Researcher: A phenylalanine on one of the target's helices lies where the nanobody's CDR1 and CDR3 meet. The target is a DUF1330 domain-containing protein from Steroidobacteraceae.

Its sequence is: MTAYVVIIRNKTVEPKHFEKYFQLAPLAPAQKASFVAKNSEFEVLEGPPAETAVILSFPSMEDARAWYRSDEYQAAVAHRLKAADYRTLLIDGQINLPGA

The starting nanobody is: QVQLVESGGGSVQAGGSLRLSCAASGSTLSEYLHAWFRQAPGKGREGVAVIGGSPVKGDAVKGRFTISQDNAKNTLYLQMNSLKPEDTAMYYCAASELGGPFPFLLNEEAYDYWGQGTQVTVSS

Predicted starting complex, target first:
């Protein structure tokens, strides 16, 4: 079942660290990720302000986990997290009934 | 308000070289992820090279194309050597906003700003 990664940048803190993130980020996909929303108009309807929001899709929860937790991506993401404050969620795209 | 303008395209015989330029305004090159893409007639856009630091990470043109930047001139370059007829395409400069999650750095969807393109034609 399709999995989604929701990435919210709350606030940029030290943008100089993005350069190293770009340098280390994987060039070709290890998994079949796609953008669902990127640089779209968005609005914070509730809660704290945010600078951007991005939604990725992956073929499965397993594919999304393999990407995020890979050594290659984790080396890159460490610099992204120094550059800005994020909230990132991985969500299974199937609807689960209670008690299933 | 980021603007990108490509130049340096033209016609060349196979085996020749060209250097493309991309002048950026409304931004500082080091603050964005930059790439070159190309689009041949009847095909989708294909990533050629990415720079956000070193090294260059393009597969389609391995060893023949070199991406670089001059931060003082706010200009991105693509040096293209040993050109082949299959390199004939419209070449685009692209930039991506800081801090995006980019599992596909050669994916056109990762890039927010695009130039109008410069035509490269390689004849046999």
């Amino acid at each position: 079942m399709t999995a989604y990664v929701v990435i919210i940048r709350n606030k940029t803190v030290e943008p100089k660290h993005f350069e190293k993130y770009f340098q280390l980020a994987p060039l070709a996909p290890a998994q079949k990720a796609s953008f669902v929303a990127k640089n779209s108009e968005f609005e914070v309807l509730e809660g704290p302000p945010a600078e951007t929001a991005v939604i990725l899709s992956f073929p499965s929860m397993e594919d999304a986990r393999a990407w995020y937790r890979s050594d290659e991506y984790q080396a890159a993401v460490a610099h992204r997290l120094k550059a800005a404050d994020y909230r990132t969620l991985l969500i299974d795209g199937q609807i689960n009934l209670p008690g299933a | 308000q980021v603007q990108l303008v490509e130049s340096g395209g033209g016609s060349v015989q196979a085996g020749g070289s060209l250097r493309l330029s991309c002048a950026a305004s409304g931004s500082t090159l080091s603050e964005y992820l930059h790439a070159w893409f190309r689009q041949a007639p009847g095909k989708g856009r294909e990533g050629v090279a990415v720079i956000g630091g070193s090294p260059v990470k393009g597969d389609a043109v391995k060893g023949r194309f070199t991406i670089s930047q001059d931060n003082a001139k706010n200009t991105l370059y693509l040096q293209m050597n040993s050109l082949k007829p299959e390199d004939t395409a419209m070449y685009y400069c692209a930039a991506s906003e800081l801090g995006g999650p980019f599992p596909f750095l050669l994916n056109e969807e990762a890039y927010d700003y695009w130039g109008q393109g410069t035509q490269v034609t390689v004849s046999s």

Modeller: That residue is the target's Phe22, with numbering sequential along each chain and no antibody scheme applied. All structures and binding effects here are computed estimates, presumably reasonable but not measured.

Researcher: The starting nanobody is our template. In G53T+F104L, binder Gly53 has no steady contact, while Phe104 rests on target Pro29 and Ala33. Is binding preserved, improved or reduced?

Modeller: Reduced, in the prediction. The mutant has no reliable pose, so contacts cannot explain the loss.

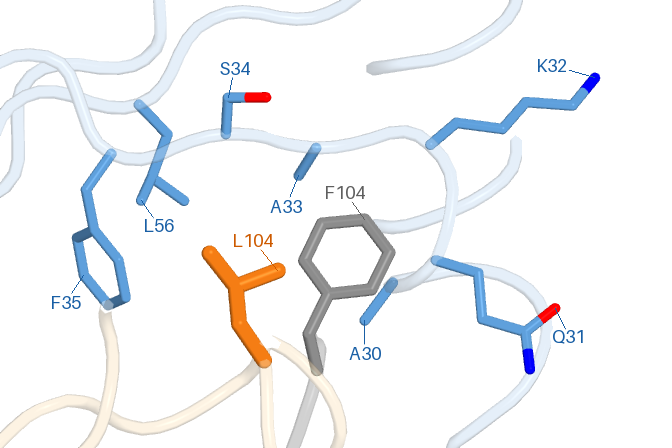
F104L beside target Ala30, Ala33 and Phe35, with the old side chain gray, the new one orange and target residues blue. The close-ups each come from a single predicted structure, whose polar contacts are dashed; the text counts only contacts that most of the models share.

Researcher: Predict how G58K+P103A+D112M affects complex formation. Binder Gly58 has no steady partner, Pro103 sits against target Ala33, Leu56 and Trp67, and binder Asp112 salt-bridges target Lys38 and hydrogen-bonds to Asn39.

Modeller: Complex formation is predicted to be strongly disfavoured. No dependable pose emerges. Shrinking a packed residue or removing a salt bridge could each be costly, but the edits are not separated.

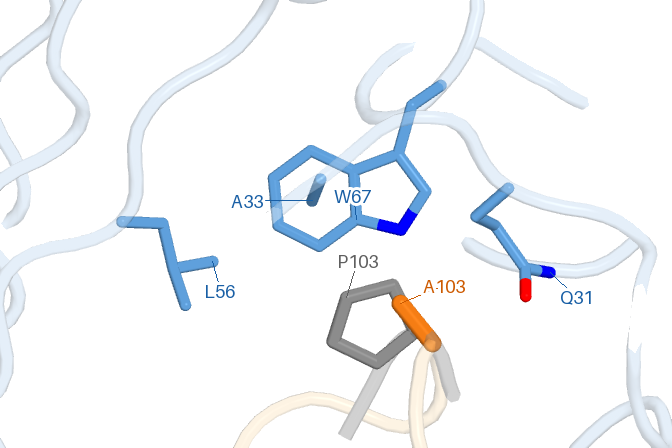
P103A near target Ala33, Leu56 and Trp67.

Researcher: In Y32R+S54G+G99Y, binder Tyr32 lacks a steady contact, Ser54 grazes target Gln23, and binder Gly99's backbone hydrogen-bonds to target Tyr86. Should I worry about binding?

Modeller: Yes, it is predicted to worsen. The mutant cannot be placed with confidence, so the cause stays open, though tyrosine may not fit where glycine does.

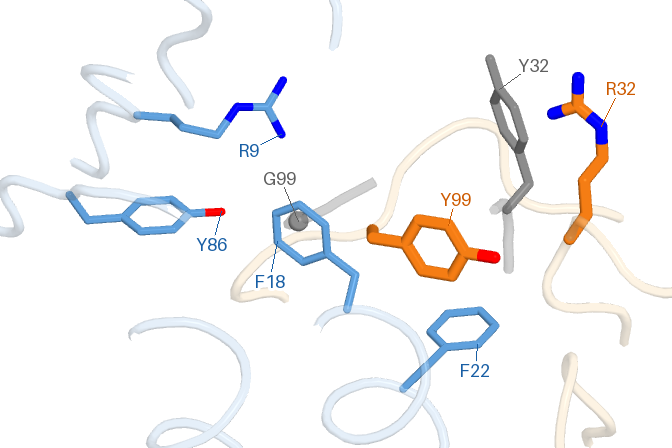
G99Y and Y32R with target Arg9, Phe18, Phe22 and Tyr86.

Researcher: P103L+F104G replaces the binder's proline on target Ala33, Leu56 and Trp67, and its phenylalanine on target Pro29 and Ala33. Does it weaken or strengthen binding?

Modeller: It strengthens predicted binding and becomes the template. Binder Leu103 keeps the proline's partners, adds target Ala30, Ser34 and Phe35, and forms a backbone hydrogen bond with Ala30. Binder Gly104 skims the target loop from Pro26 to Ala30. Leucine offers longer reach and a backbone NH that proline lacks, and glycine may let it settle, but the edits share the credit.

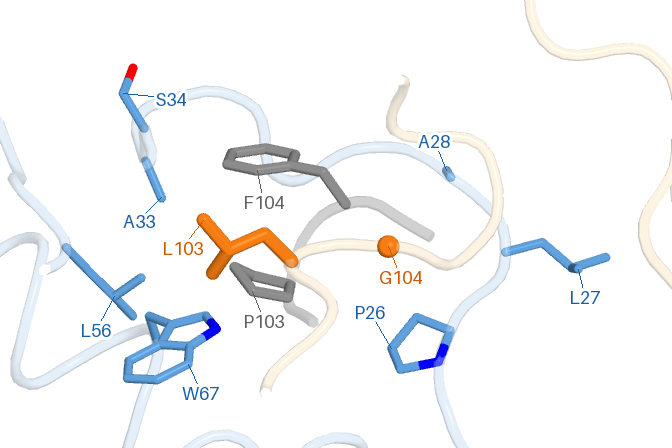
P103L+F104G with target Leu27, Ala33, Ser34, Leu56 and Trp67.

Researcher: Say what P55K+F102Y+A110T does to the interaction. Binder Pro55 has no steady contact, and Phe102 lies against target Tyr21 and Phe22. Binder Ala110 touches target Phe35, and its backbone bonds to Lys38.

Modeller: It tightens the modelled interaction greatly, and this mutant becomes the template. Binder Lys55 lies along target Glu19, Phe22 and Gln23. Binder Tyr102 keeps its aromatic partners, adding target Ala25 and a backbone bond to Tyr21. Binder Thr110 retains the bond to target Lys38 but leaves Phe35. Fuller coverage of the helix may explain the gain, though no edit is isolated.

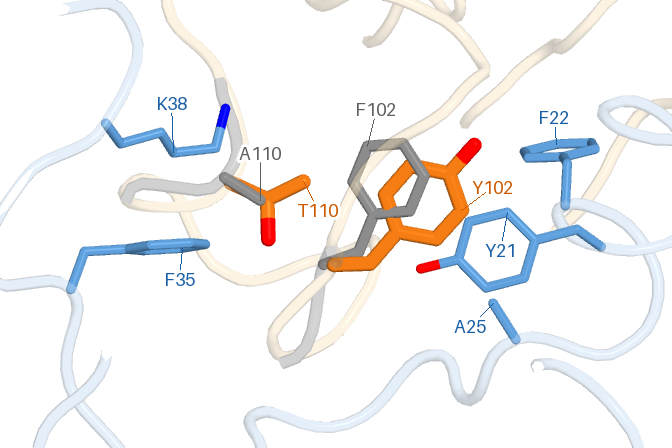
F102Y and A110T with target Tyr21, Phe22, Ala25, Phe35 and Lys38.

Researcher: In G100S+Y102F+T110S, binder Gly100 brushes target Tyr21, while binder Tyr102 and Thr110 hold the contacts just described. Is binding preserved, improved or reduced?

Modeller: Predicted binding is reduced. Binder Ser100 and Ser110 both hydrogen-bond to target Lys38, but binder Phe102 lacks the tyrosine's packing on target Phe22 and Ala25. That loss may outweigh the added bond.

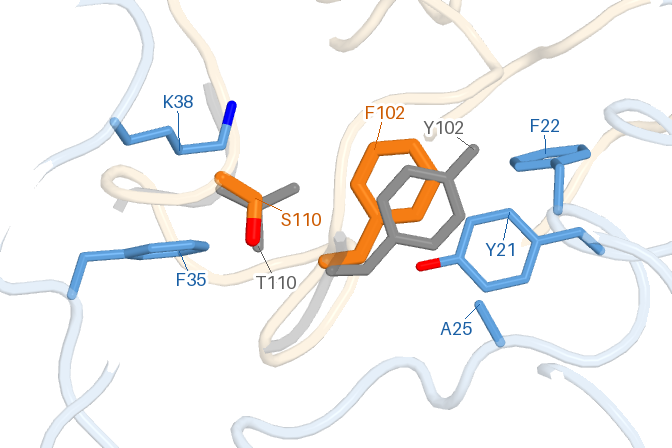
Y102F and T110S with target Tyr21, Phe22, Ala25 and Lys38.

Researcher: G100P+Y102D+L103F alters that same glycine and tyrosine at the target's Tyr21, plus the binder's leucine among target Ala30, Phe35 and Leu56. What happens to complex formation?

Modeller: It is predicted to be heavily disfavoured, with no trustworthy pose. A charge against aromatic rings, a stiffer loop and a bulkier pocket residue are all possible causes.

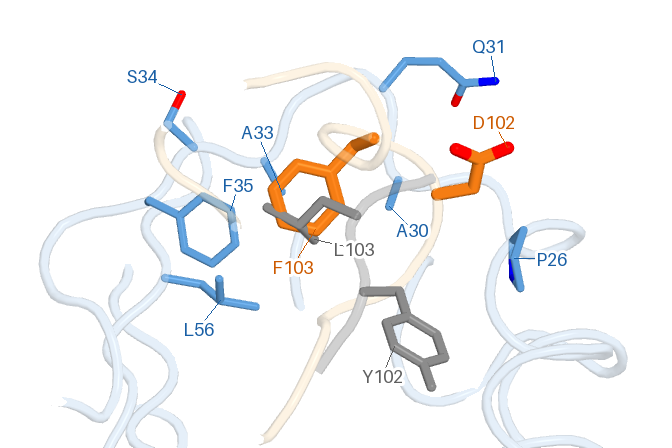
L103F and Y102D with target Ala30, Ala33, Phe35 and Leu56.

Researcher: Binder Pro101 contacts target Ile7 and Val54. Does P101I weaken or strengthen binding?

Modeller: It strengthens computed binding and joins the template. Ile101 keeps those partners and reaches target Phe35 and Arg80, while binder Gly99 and Gly100 gain backbone bonds to target Arg9 and Tyr21, respectively. This lone edit earns the credit, probably because the branched side chain fills the hydrophobic space better.

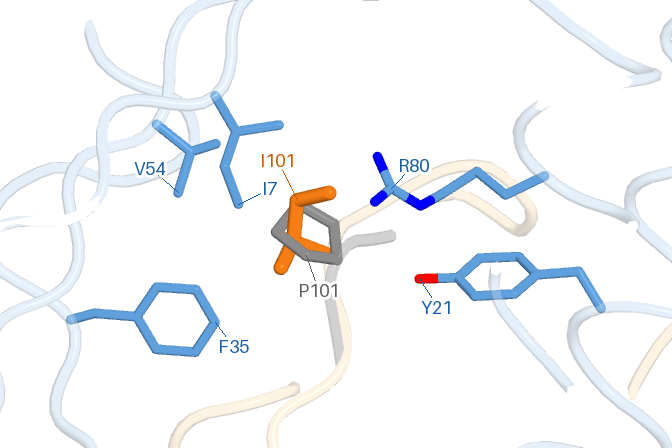
P101I among target Ile7, Phe35, Val54 and Arg80.

Researcher: Binder Tyr111 only grazes target Lys38. Say what Y111F does to the interaction.

Modeller: It loosens the predicted interaction sharply. Phe111's backbone bonds to target Lys38, but the pose shifts, and binder Val50, Lys57 and Leu98 lose their packing on target Phe22. The contacts don't explain why removing a hydroxyl does this.

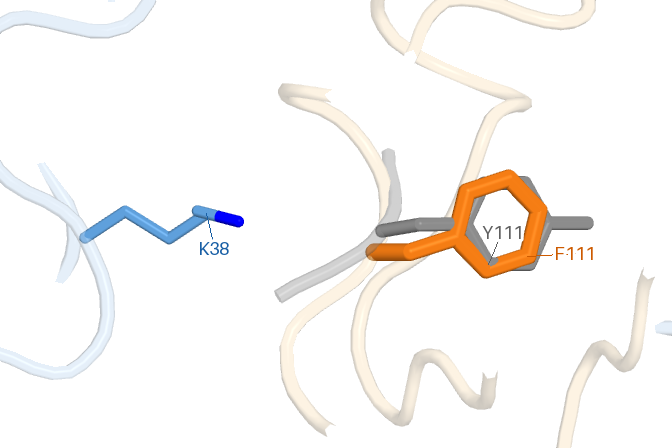
Y111F beside target Lys38.

Researcher: In G104L+N107L+T110Y, binder Gly104 skims the target loop, binder Asn107 rests on target Pro29, and binder Thr110 bonds to target Lys38. Is binding preserved, improved or reduced?

Modeller: Greatly reduced, by prediction. Binder Leu104 and Tyr110 both reach target Phe35, while binder Ile101 loses it and Leu107 has no steady partner. The bulkier residues may displace more useful packing.

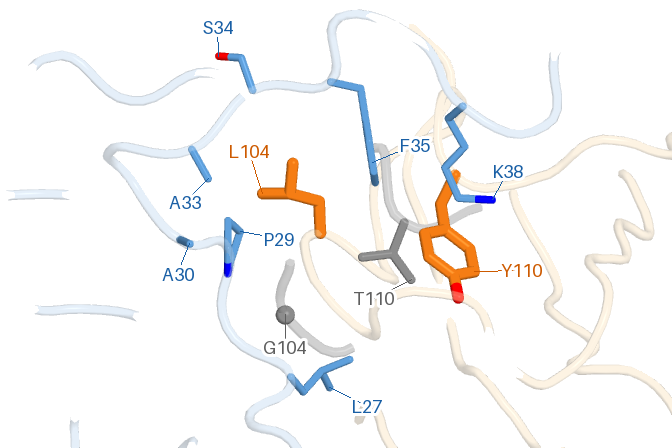
G104L and T110Y with target Pro29, Phe35 and Lys38.

Researcher: Binder Glu31 makes no lasting target contact. Predict the effect of E31D on complex formation.

Modeller: It is predicted to be about unaffected, so the template stays. Asp31 also has no steady partner, and losing the bond from binder Tyr113 to target Asn39 seems tolerable.

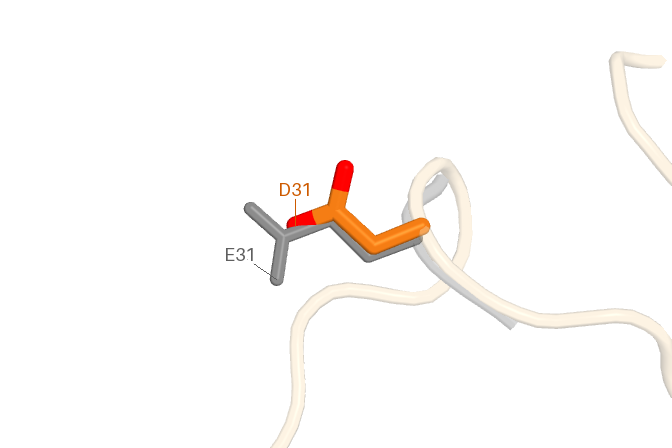
E31D, with no target residue close enough to draw.

Researcher: Binder Leu33 leans on target Phe22. Should L33V worry me?

Modeller: No, it seems to leave predicted binding alone, and the template is unchanged. Val33 still reaches the ring, so a shorter hydrophobic side chain apparently suffices.

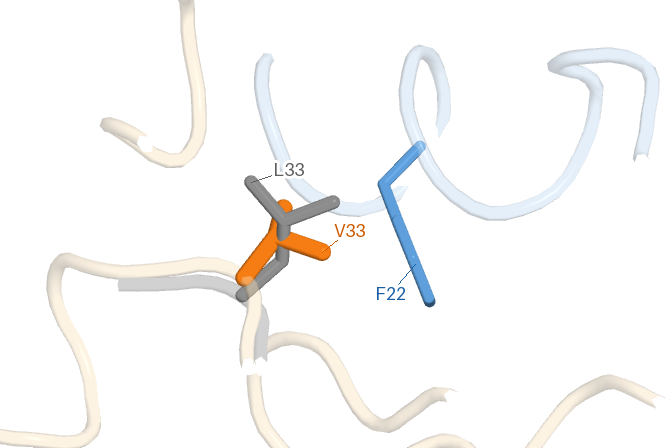
L33V beside target Phe22.

Researcher: L33V+Y111F combines edits at the binder's leucine on target Phe22 and its tyrosine near target Lys38. Does it weaken or strengthen binding?

Modeller: Neither; modelled binding is steady, and the template stays. Binder Val33 and Phe111 make the same contacts as the old residues. Nothing there explains why Y111F is tolerated here yet costly alone.

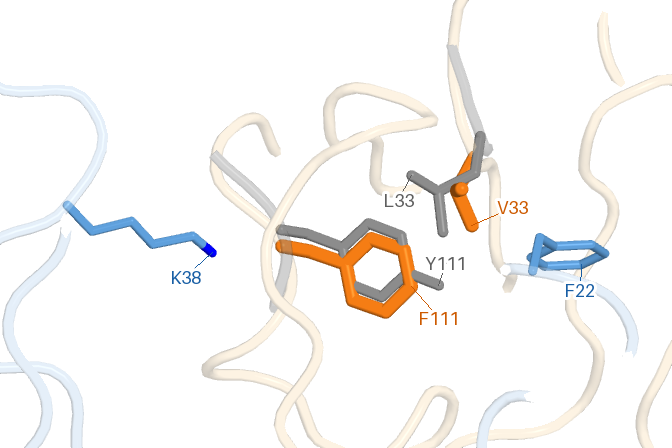
L33V+Y111F with target Phe22 and Lys38.

Researcher: L33V+G58D+Y111F takes that pair and also changes binder Gly58, which lightly touches target Leu27. What does it do to the interaction?

Modeller: It loosens the computed interaction greatly. Binder Val33 stays on target Phe22, but binder Lys57 loses its hold there, and binder Asp58 and Phe111 have no steady contacts. Only G58D separates this from the previous mutant, suggesting that aspartate disturbs CDR2, although Y111F's inconsistent behaviour warrants caution.

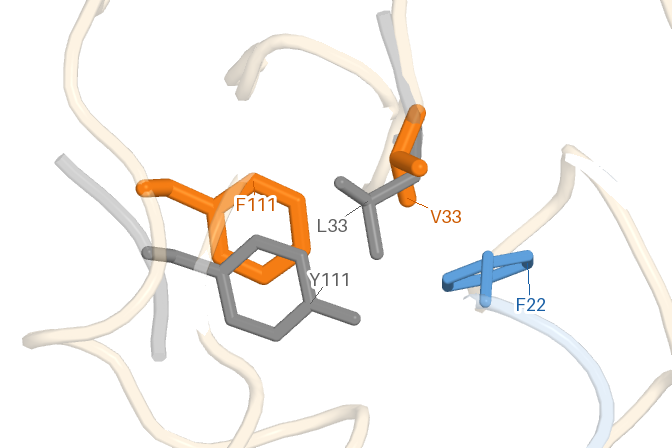
L33V and Y111F with target Phe22.

Researcher: In K55Y+L103M+L106A, binder Lys55 lies on target Gln23, binder Leu103 fills the pocket reaching target Leu56 and Trp67, and binder Leu106 holds target Leu27 through packing and a backbone bond. Is binding preserved, improved or reduced?

Modeller: It is expected to be much reduced. The pose shifts, and binder Tyr55 and Ala106 lack steady contacts. Binder Met103 keeps only target Ala33, Ser34 and Phe35. Several anchors seem to slip together, so no single edit takes the blame.

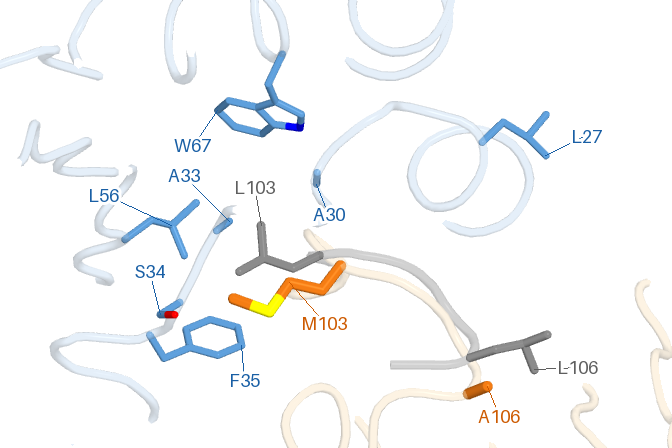
L103M and L106A with target Leu27, Ala33, Phe35, Leu56 and Trp67.

Researcher: Binder Val56 has no steady target partner. Predict the outcome of V56P for complex formation.

Modeller: It is predicted to be essentially unaffected. Pro56 finds no steady partner either, and losing the contacts of binder Lys55 with target Gln23 and binder Tyr113 with target Asn39 appears to cost little.

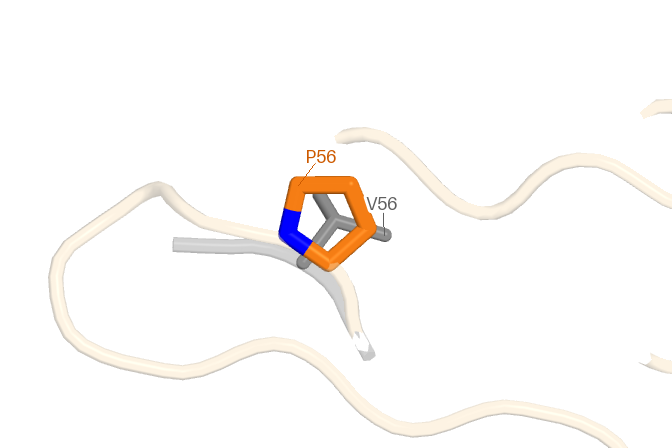
V56P, with no target residue near enough to show.

Researcher: Which design is best overall?

Modeller: The template carrying P55K+P101I+F102Y+P103L+F104G+A110T. It has a confidently modelled interface and is predicted to bind far better than the start.

Its sequence is: QVQLVESGGGSVQAGGSLRLSCAASGSTLSEYLHAWFRQAPGKGREGVAVIGGSKVKGDAVKGRFTISQDNAKNTLYLQMNSLKPEDTAMYYCAASELGGIYLGLLNEETYDYWGQGTQVTVSS

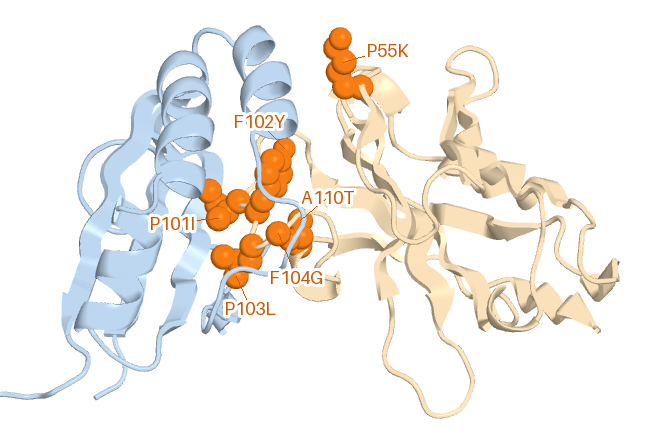
The whole final complex, with the target pale blue, the binder pale orange and side chains that differ from the start as orange spheres.

Researcher: What does this target want from a binder?

Modeller: The predictions favour a hydrophobic CDR3 core. Binder position 101 suits isoleucine against target Ile7, Phe35 and Val54. Position 102 suits an aromatic, preferably tyrosine, against target Tyr21 and Phe22. Position 103 suits leucine reaching target Leu56 and Trp67, with glycine following it. Of these, only the isoleucine is supported by a lone edit.

Around that core, binder Leu33, Val50, Lys57 and Leu98 surround target Phe22, with valine also acceptable at 33. Binder Leu105 and Leu106 grip target Leu27 through side chain and backbone. Acidic binder Glu97 and Asp112 pair with target Arg9 and Lys38.

The predictions disfavour mutants with aspartate at binder position 58 or 102, alanine, phenylalanine or methionine at 103, or added bulk at 104 and 110, although all these come with other edits. Y111F is unreliable. New contacts do not ensure better predicted binding, and mutants that give up packing on target Phe22 repeatedly fare worse.